Biochemist: The target is glutaredoxin: METIDKIKQQIAENTILLYMKGSPKLPSCGFSSQASQALMACGEKFAYVDILQNPDIRAELPKYAQWPTFPQLWVEGELIGGCDIILEMFQKGELQPLIKEAAARNEGDAE

The starting minibinder is: SALERMRELKDELERLVREGKDYTPEEMRAQMEVALELAVLYNRNVDGAPPEEREFFAEAEALMQSVASLALRPARERERRERRRRGQ

This is the structural model for those sequences.
């Protein structure tokens, strides 16, 4: 499977997906730590990809996403942003409704 | 080489950031295009970077993060930052 096809599949199959350095329990950089903490505070399950363990994805995602940095939050197939956007939305109280509504839509789609 | 190209892109990006004093959409898009080209090379090469180039790679990443942060901010937030720097 080509790397771009993996990326497309990950984004399509995971309603809430965080590309990050490390994992939510053991983040490898401060940007990924802050982004994952904000996302965890929203109270919904999310998938993640550790780009340090996936160098093919690390190399290709910036061009596909048209976004040069990590972390990257993807919700319902759309790039929401990186660390600064995630934290800004969290501080303004905008992130949790976005995440909760996406999670609720995903449960409804099963029916 | 990839490293030579990365140096060229980093130099160009630094220039664009210095010259982009008005934070216009056109200026921000130009910076993002260069940052994206740099990011592609950076992420392909960072794991193999020789020890003597570690500072260069760290500086490149910081520059890309800074550009990405500014490119997403609303024009009103950039304006508020500018007012605070003037001491309003």
């Amino acid at each position: 499977m080509e790397t771009i096809d993996k990326i497309k599949q990950q984004i399509a199959e995971n309603t809430i997906l965080l590309y990050m350095k490390g994992s939510p329990k053991l983040p490898s950089c401060g940007f990924s730590s802050q982004a994952s903490q904000a996302l965890m505070a929203c109270g919904e399950k999310f998938a993640y990809v550790d780009i340090l363990q996936n160098p093919d994805i690390r190399a290709e995602l910036p061009k596909y996403a048209q976004w040069p940095t990590f972390p990257q939050l993807w919700v319902e197939g759309e790039l929401i942003g990186g660390c600064d956007i995630i934290l800004e939305m969290f501080q303004k109280g905008e992130l949790q409704p976005l995440i909760k509504e996406a999670a609720a839509r995903n449960e409804g789609d099963a029916e | 080489s990839a490293l030579e190209r990365m140096r060229e892109l980093k130099d160009e990006l630094e220039r664009l950031v210095r010259e982009g004093k008005d934070y216009t959409p056109e200026e921000m898009r130009a910076q993002m295009e260069v940052a994206l080209e740099l990011a592609v090379l950076y992420n392909r090469n960072v794991d193999g970077a020789p020890p003597e180039e570690r500072e260069f790679f760290a500086e490149a990443e910081a520059l890309m993060q800074s550009v990405a942060s500014l490119a997403l901010r609303p024009a009103r937030e950039r304006e508020r930052r500018e007012r605070r720097r003037r001491g309003q």

All structures and outcomes here are computed predictions, not measurements.

In the first step, does changing binder Asn43 to Arg leave binding intact?

Structural biologist: No, it is predicted to impair binding severely. Asn43, in the binder's second helix, hydrogen-bonds to and rests against target Arg58. The variant has no reliable placement on the target, possibly because two positive side chains would now meet. Asn43 stays.

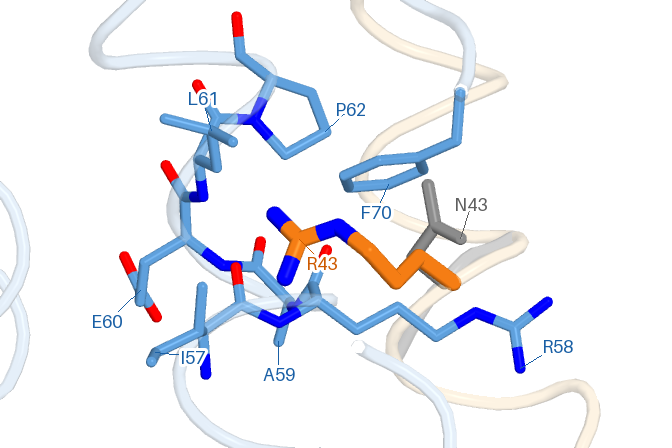
Asn43 to Arg, overlaid on the earlier pose, with the old side chain gray, the new one orange and target residues, including Arg58 and Phe70, blue. Dashes in these pictures mark polar contacts in a single prediction; the text follows the consensus of the predictions, so the two can differ.

Biochemist: Is binding up, down or flat after binder Glu33 to Lys and Asn43 to Gln?

Structural biologist: Far down in the prediction, so the pair is dropped. Glu33 has no steady target contact, while Asn43 holds target Arg58. With no trustworthy pose for the variant, the loss cannot be assigned to either substitution.

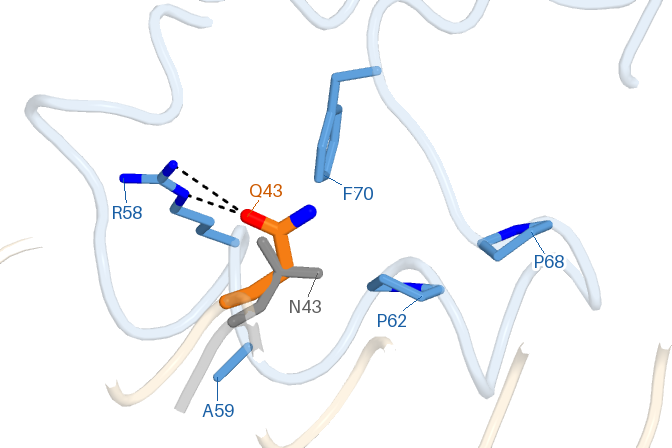
Asn43 to Gln, with target Arg58, Pro68 and Phe70.

Biochemist: Would Leu36 to Ala, Ala39 to Val and Arg44 to Trp make the binder worse or better?

Structural biologist: Much worse, as modelled, and none is kept. Binder Leu36 lies against target Pro62, Gln66, Trp67 and Pro68, binder Ala39 meets that same Pro68, and binder Arg44 pairs with target Glu60. The variant's position is uncertain, but lost nonpolar surface, crowding or the missing charge could each contribute.

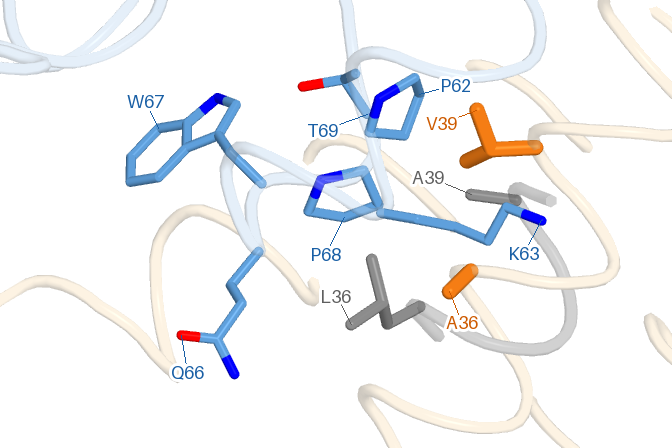
Leu36 to Ala and Ala39 to Val, with target Pro62, Trp67 and Pro68.

Biochemist: Does Ala75 to Glu make the binder stick better?

Structural biologist: Yes, predicted binding improves, and Glu75 enters the working design. This position in the binder's third helix has no steady target contact before or after, so the contacts do not explain the gain.

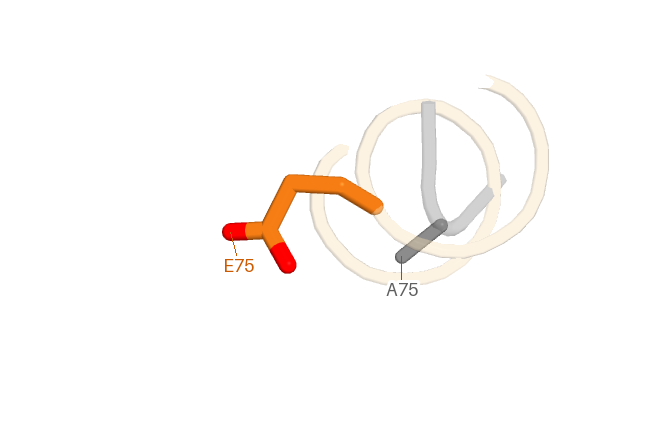
Ala75 to Glu, with the old binder overlaid on the new pose and no target residue close enough to draw.

Biochemist: With Asn43 to Gln and Gln65 to Met, is the binder stronger or weaker than the working design?

Structural biologist: Stronger, by prediction, and both carry forward. Binder Gln43 keeps the hydrogen bond to target Arg58 and, being longer, also reaches target Phe70 and hydrogen-bonds to the Pro68 backbone. In the third helix, binder Gln65 touches target Phe31 and Thr69 and hydrogen-bonds to the Phe70 backbone; Met instead lies against Phe31, Cys83 and Asp84. Its flexible, nonpolar chain plausibly suits the aromatic ring and cysteine.

The pose also shifts: binder Met32 and Ala35 lose their packing around target Pro68, binder Met64 settles against target Pro68 and Thr69, and binder Glu61 meets target Phe31. Neither substitution can take sole credit.

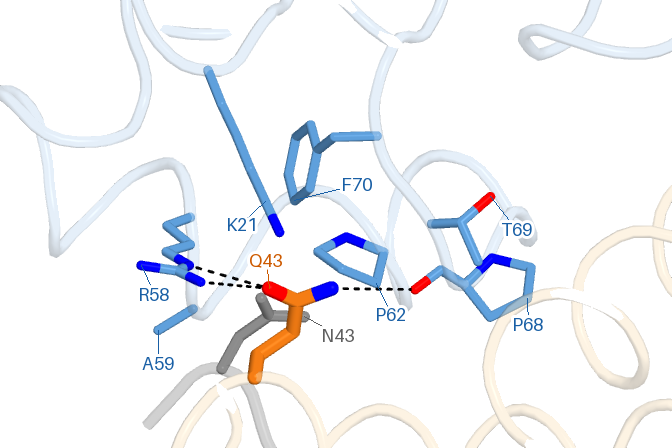
Asn43 to Gln, with target Arg58, Pro68, Thr69 and Phe70.

Biochemist: Would Met65 to Arg with Ala68 to Tyr hurt the binder's grip?

Structural biologist: Yes, the modelled grip weakens greatly, and both are discarded. Binder Arg65 keeps target Phe31 but trades Cys83 and Asp84 for Thr69. Binder Tyr68 meets target Trp67 and Pro68, as alanine does. Farther along, binder Leu72 loses target Leu79, and binder Arg73 loses target Ile80 and Ile85, suggesting that added bulk may unseat the third helix.

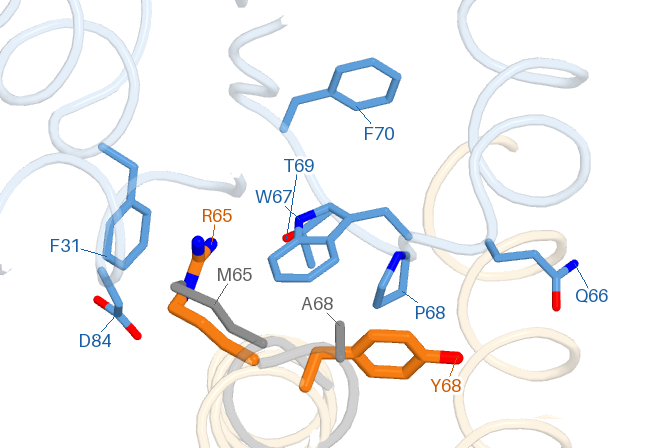
Met65 to Arg and Ala68 to Tyr, with target Phe31, Trp67 and Pro68.

Biochemist: Do binder Ala62 to Val and Ser69 to Thr leave binding intact?

Structural biologist: Yes, predicted binding is essentially untouched, and the working design stays as it is. Binder Val62 just grazes target Phe31, where alanine has no steady contact. Binder Thr69 preserves serine's hydrogen bond to target Asp84 and contact with Ile85, adding some packing against Asp84. The shared hydroxyl probably explains the tolerance.

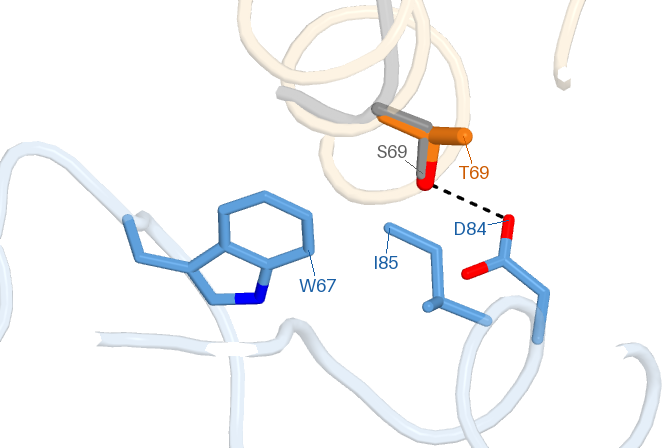
Ser69 to Thr, with target Trp67, Asp84 and Ile85.

Biochemist: Up, down or flat after binder Glu33 to Lys and Pro74 to Gly?

Structural biologist: Up, as computed, and both are kept. Neither position steadily touches the target, before or after. Elsewhere, binder Leu36 gains contact with target Trp67, and binder Leu72 loses target Leu79. Binder Arg73 leaves the target's Ile80 backbone and replaces binder Arg76 in a salt bridge to target Glu88. Removing a proline may relax the third helix, though that substitution is not isolated.

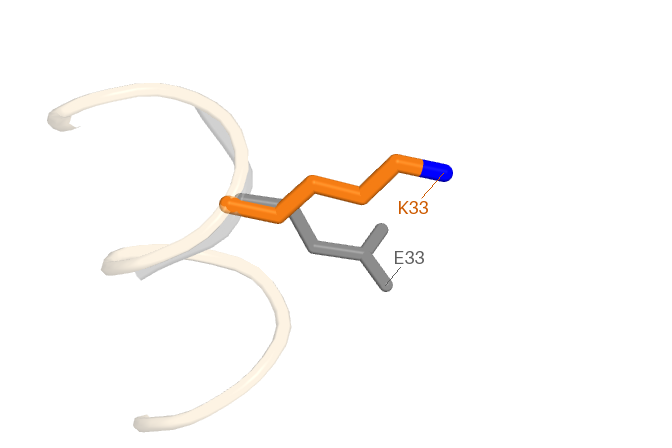
Glu33 to Lys, with no target residue close enough to draw.

Biochemist: Would Met65 to Arg with Arg76 to Phe make the binder worse or better?

Structural biologist: Far worse in the prediction, so neither stays. Binder Arg65 keeps target Phe31 and gains Thr69 and a hydrogen bond to the Phe70 backbone, but leaves Asp84. Binder Arg76 hydrogen-bonds to the backbone of target Leu79 and Ile80, which a phenylalanine ring cannot do. Binder Glu61, Met64 and Ser69 also lose packing. Either substitution could be responsible.

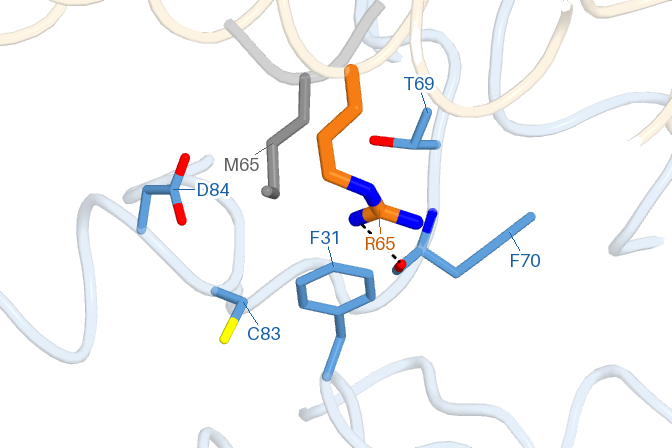
Met65 to Arg, with target Phe31, Thr69, Phe70 and Asp84.

Biochemist: Do Tyr23 to Gly, Thr24 to Ser and Leu70 to Arg make the binder stick better?

Structural biologist: Yes, computed binding improves, and all three join the working design. Binder positions 23 and 24 sit in a loop and 70 in the third helix. None has a steady target contact in either version, leaving the gain unexplained.

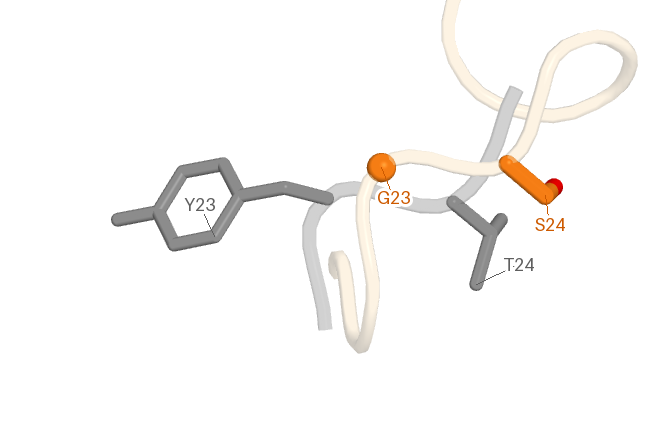
Tyr23 to Gly and Thr24 to Ser, with no target residue close enough to draw.

Biochemist: Do Leu36 to Glu and Val46 to Ala give a stronger binder or a weaker one?

Structural biologist: A much weaker one, by prediction, and both are dropped. Binder Leu36 covers target Pro62, Gln66, Trp67 and Pro68, whereas glutamate only brushes Pro62. In a binder loop, Val46 skims target Lys21 and Arg58, and alanine skims only Arg58. Putting a charge against a largely nonpolar patch is the likelier cause, and polar contacts gained by binder Gln43 and Glu61 do not compensate.

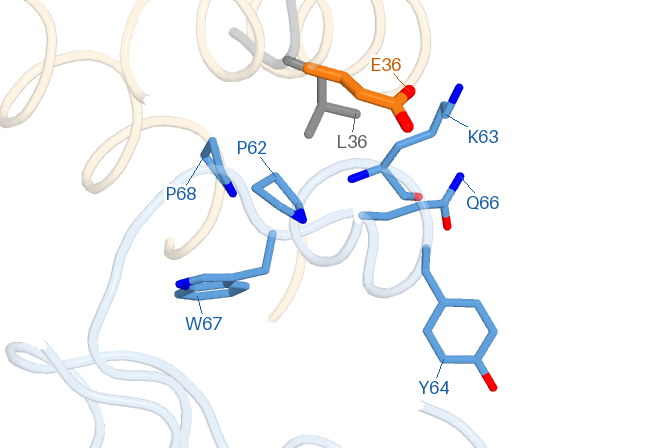
Leu36 to Glu, with target Pro62, Gln66, Trp67 and Pro68.

Biochemist: Would Met64 to Arg hurt the binder's grip?

Structural biologist: Yes, it is expected to weaken binding sharply. Binder Met64 rests on target Pro68 and Thr69, and the arginine variant finds no dependable pose. Burying a charge against the proline ring is probably costly. Met64 stays.

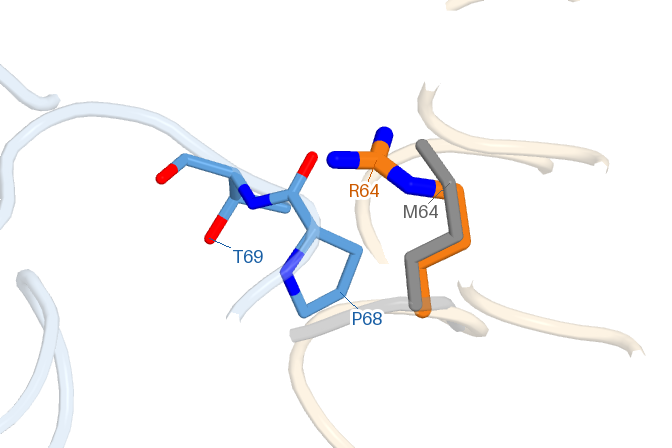
Met64 to Arg, overlaid on the earlier pose, with target Pro68 and Thr69.

Biochemist: Does binder Met65 to Phe leave binding intact?

Structural biologist: No, modelled binding falls a long way, so Met65 stays. Phenylalanine keeps target Cys83 and Asp84 but loses Phe31. Binder Glu61 loses that ring too, and new salt bridges to target Lys21 and Asp84 do not rescue the design. Being nonpolar seems insufficient here; a rigid ring may not fit where methionine can bend.

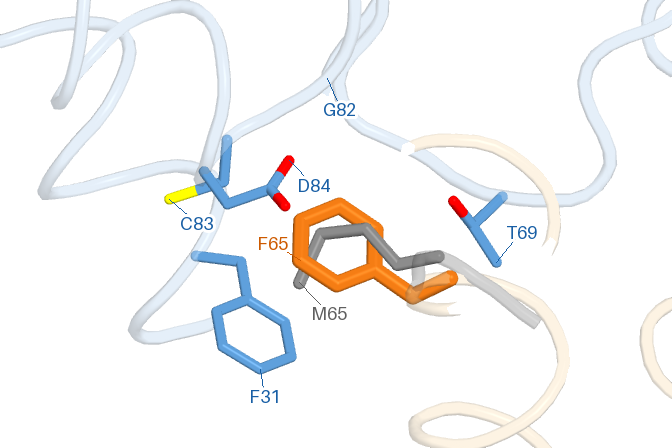
Met65 to Phe, with target Phe31, Cys83 and Asp84.

Biochemist: Is binding up, down or flat after binder Tyr42 to Asn, Met65 to Pro and Arg73 to Ser?

Structural biologist: Steeply down, as predicted, and none carries forward. Binder Tyr42 grazes target Lys21, binder Met65 meets target Phe31, Cys83 and Asp84, and binder Arg73 pairs with target Glu88. The variant cannot be placed reliably. Proline may distort the third helix, but losing the salt bridge could matter too.

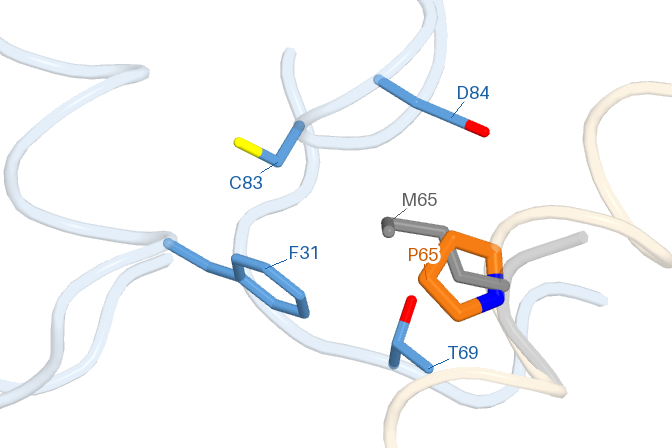
Met65 to Pro, overlaid on the earlier pose, with target Phe31, Cys83 and Asp84.

Biochemist: Would Ala35 to His make the binder worse or better?

Structural biologist: Much worse, as computed, so Ala35 stays. In the binder's second helix, alanine only just reaches target Pro68. Histidine presses against it, and binder Gln43 gains a hydrogen bond to its backbone, but binder Leu36 loses target Pro62 and Pro68. The larger side chain appears to displace a more valuable neighbour.

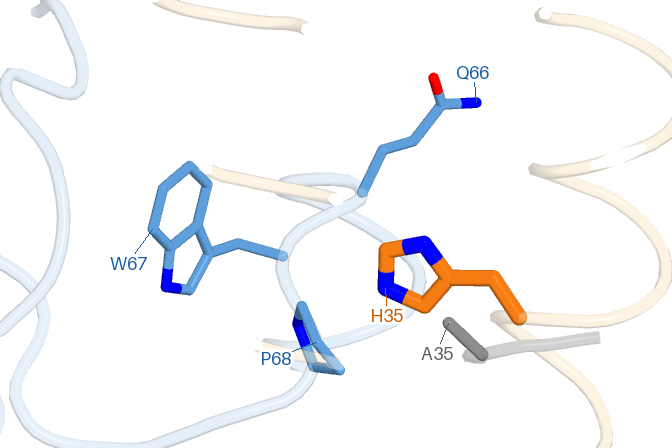
Ala35 to His, with target Gln66, Trp67 and Pro68.

Biochemist: Do Glu61 to Asp and Ala68 to Ile make the binder stick better?

Structural biologist: No, predicted binding is far worse, and neither is kept. Binder Glu61 leans on target Phe31, while the shorter aspartate has no steady partner. In a different pose, binder position 68 leaves target Trp67 and Pro68 for Gln34 and Leu87. Branched isoleucine may not fit alanine's space, though the two effects cannot be separated.

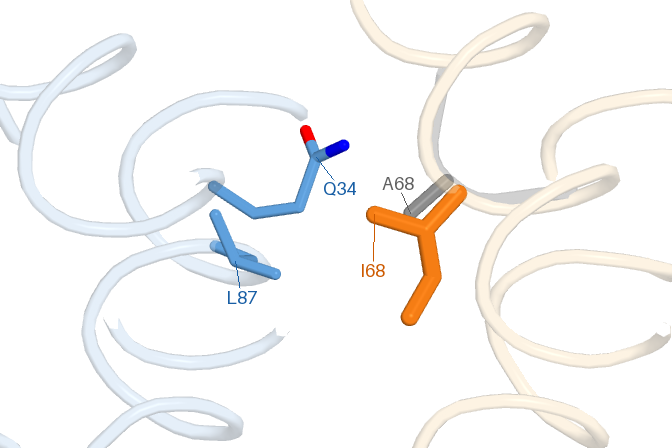
Ala68 to Ile, with the old binder overlaid on the new pose, near target Gln34 and Leu87.

Biochemist: Does Tyr42 to Gln give a stronger binder or a weaker one?

Structural biologist: A weaker one in the prediction, so Tyr42 stays. Its light touch on target Lys21 disappears, binder Glu61 pairs with that lysine, and binder Leu36 loses target Pro62. The tyrosine may help seat the second helix.

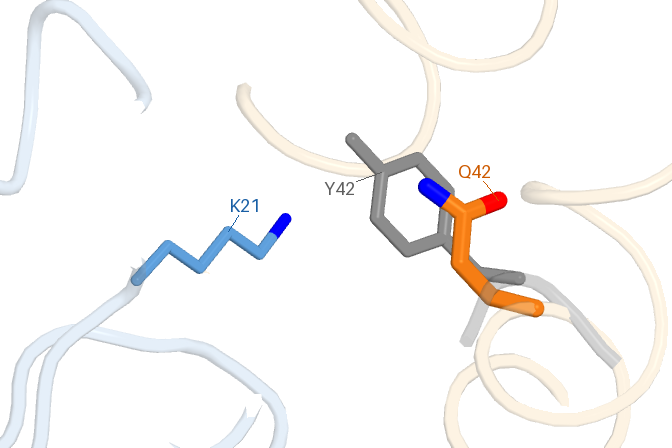
Tyr42 to Gln, with target Lys21.

Biochemist: Which design is best overall?

Structural biologist: The working design with Tyr23 to Gly, Thr24 to Ser, Glu33 to Lys, Asn43 to Gln, Gln65 to Met, Leu70 to Arg, Pro74 to Gly and Ala75 to Glu. It is predicted to bind far better than the start, with a confidently modelled interface: SALERMRELKDELERLVREGKDGSPEEMRAQMKVALELAVLYQRNVDGAPPEEREFFAEAEALMMSVASRALRGERERERRERRRRGQ

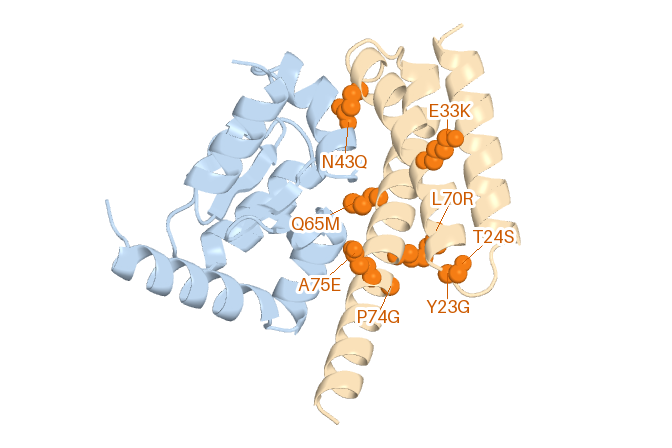
The final complex, with the target pale blue, the binder pale orange and side chains that differ from the start as orange spheres.

Biochemist: What does this target want from a binder?

Structural biologist: The predictions favor a closely fitted nonpolar centre. Binder Leu36, Met64 and Leu72 cover the target around Trp67 and Pro68, with small alanines at binder positions 35, 39 and 68. Flexible binder Met65 spans target Phe31, Cys83 and Asp84, and binder Glu61 also leans on that phenylalanine.

Around this, they favor matched polar groups: binder Gln43 and Asp47 for target Arg58, a hydroxyl at binder 69 for target Asp84, and binder Arg73 and Arg76 for target Glu88 and the backbone of Leu79 and Ile80. Positions outside the interface matter too, as does context: binder Lys33 and Gln43 fare badly together in the starting design, yet both belong to the best one.

In the binder, the predictions most directly disfavor histidine at 35, glutamine at 42, arginine at 43 or 64, and phenylalanine at 65. Less certainly, since the evidence comes from combined substitutions, they argue against shrinking or charging Leu36, placing arginine or proline at 65, and enlarging Ala68.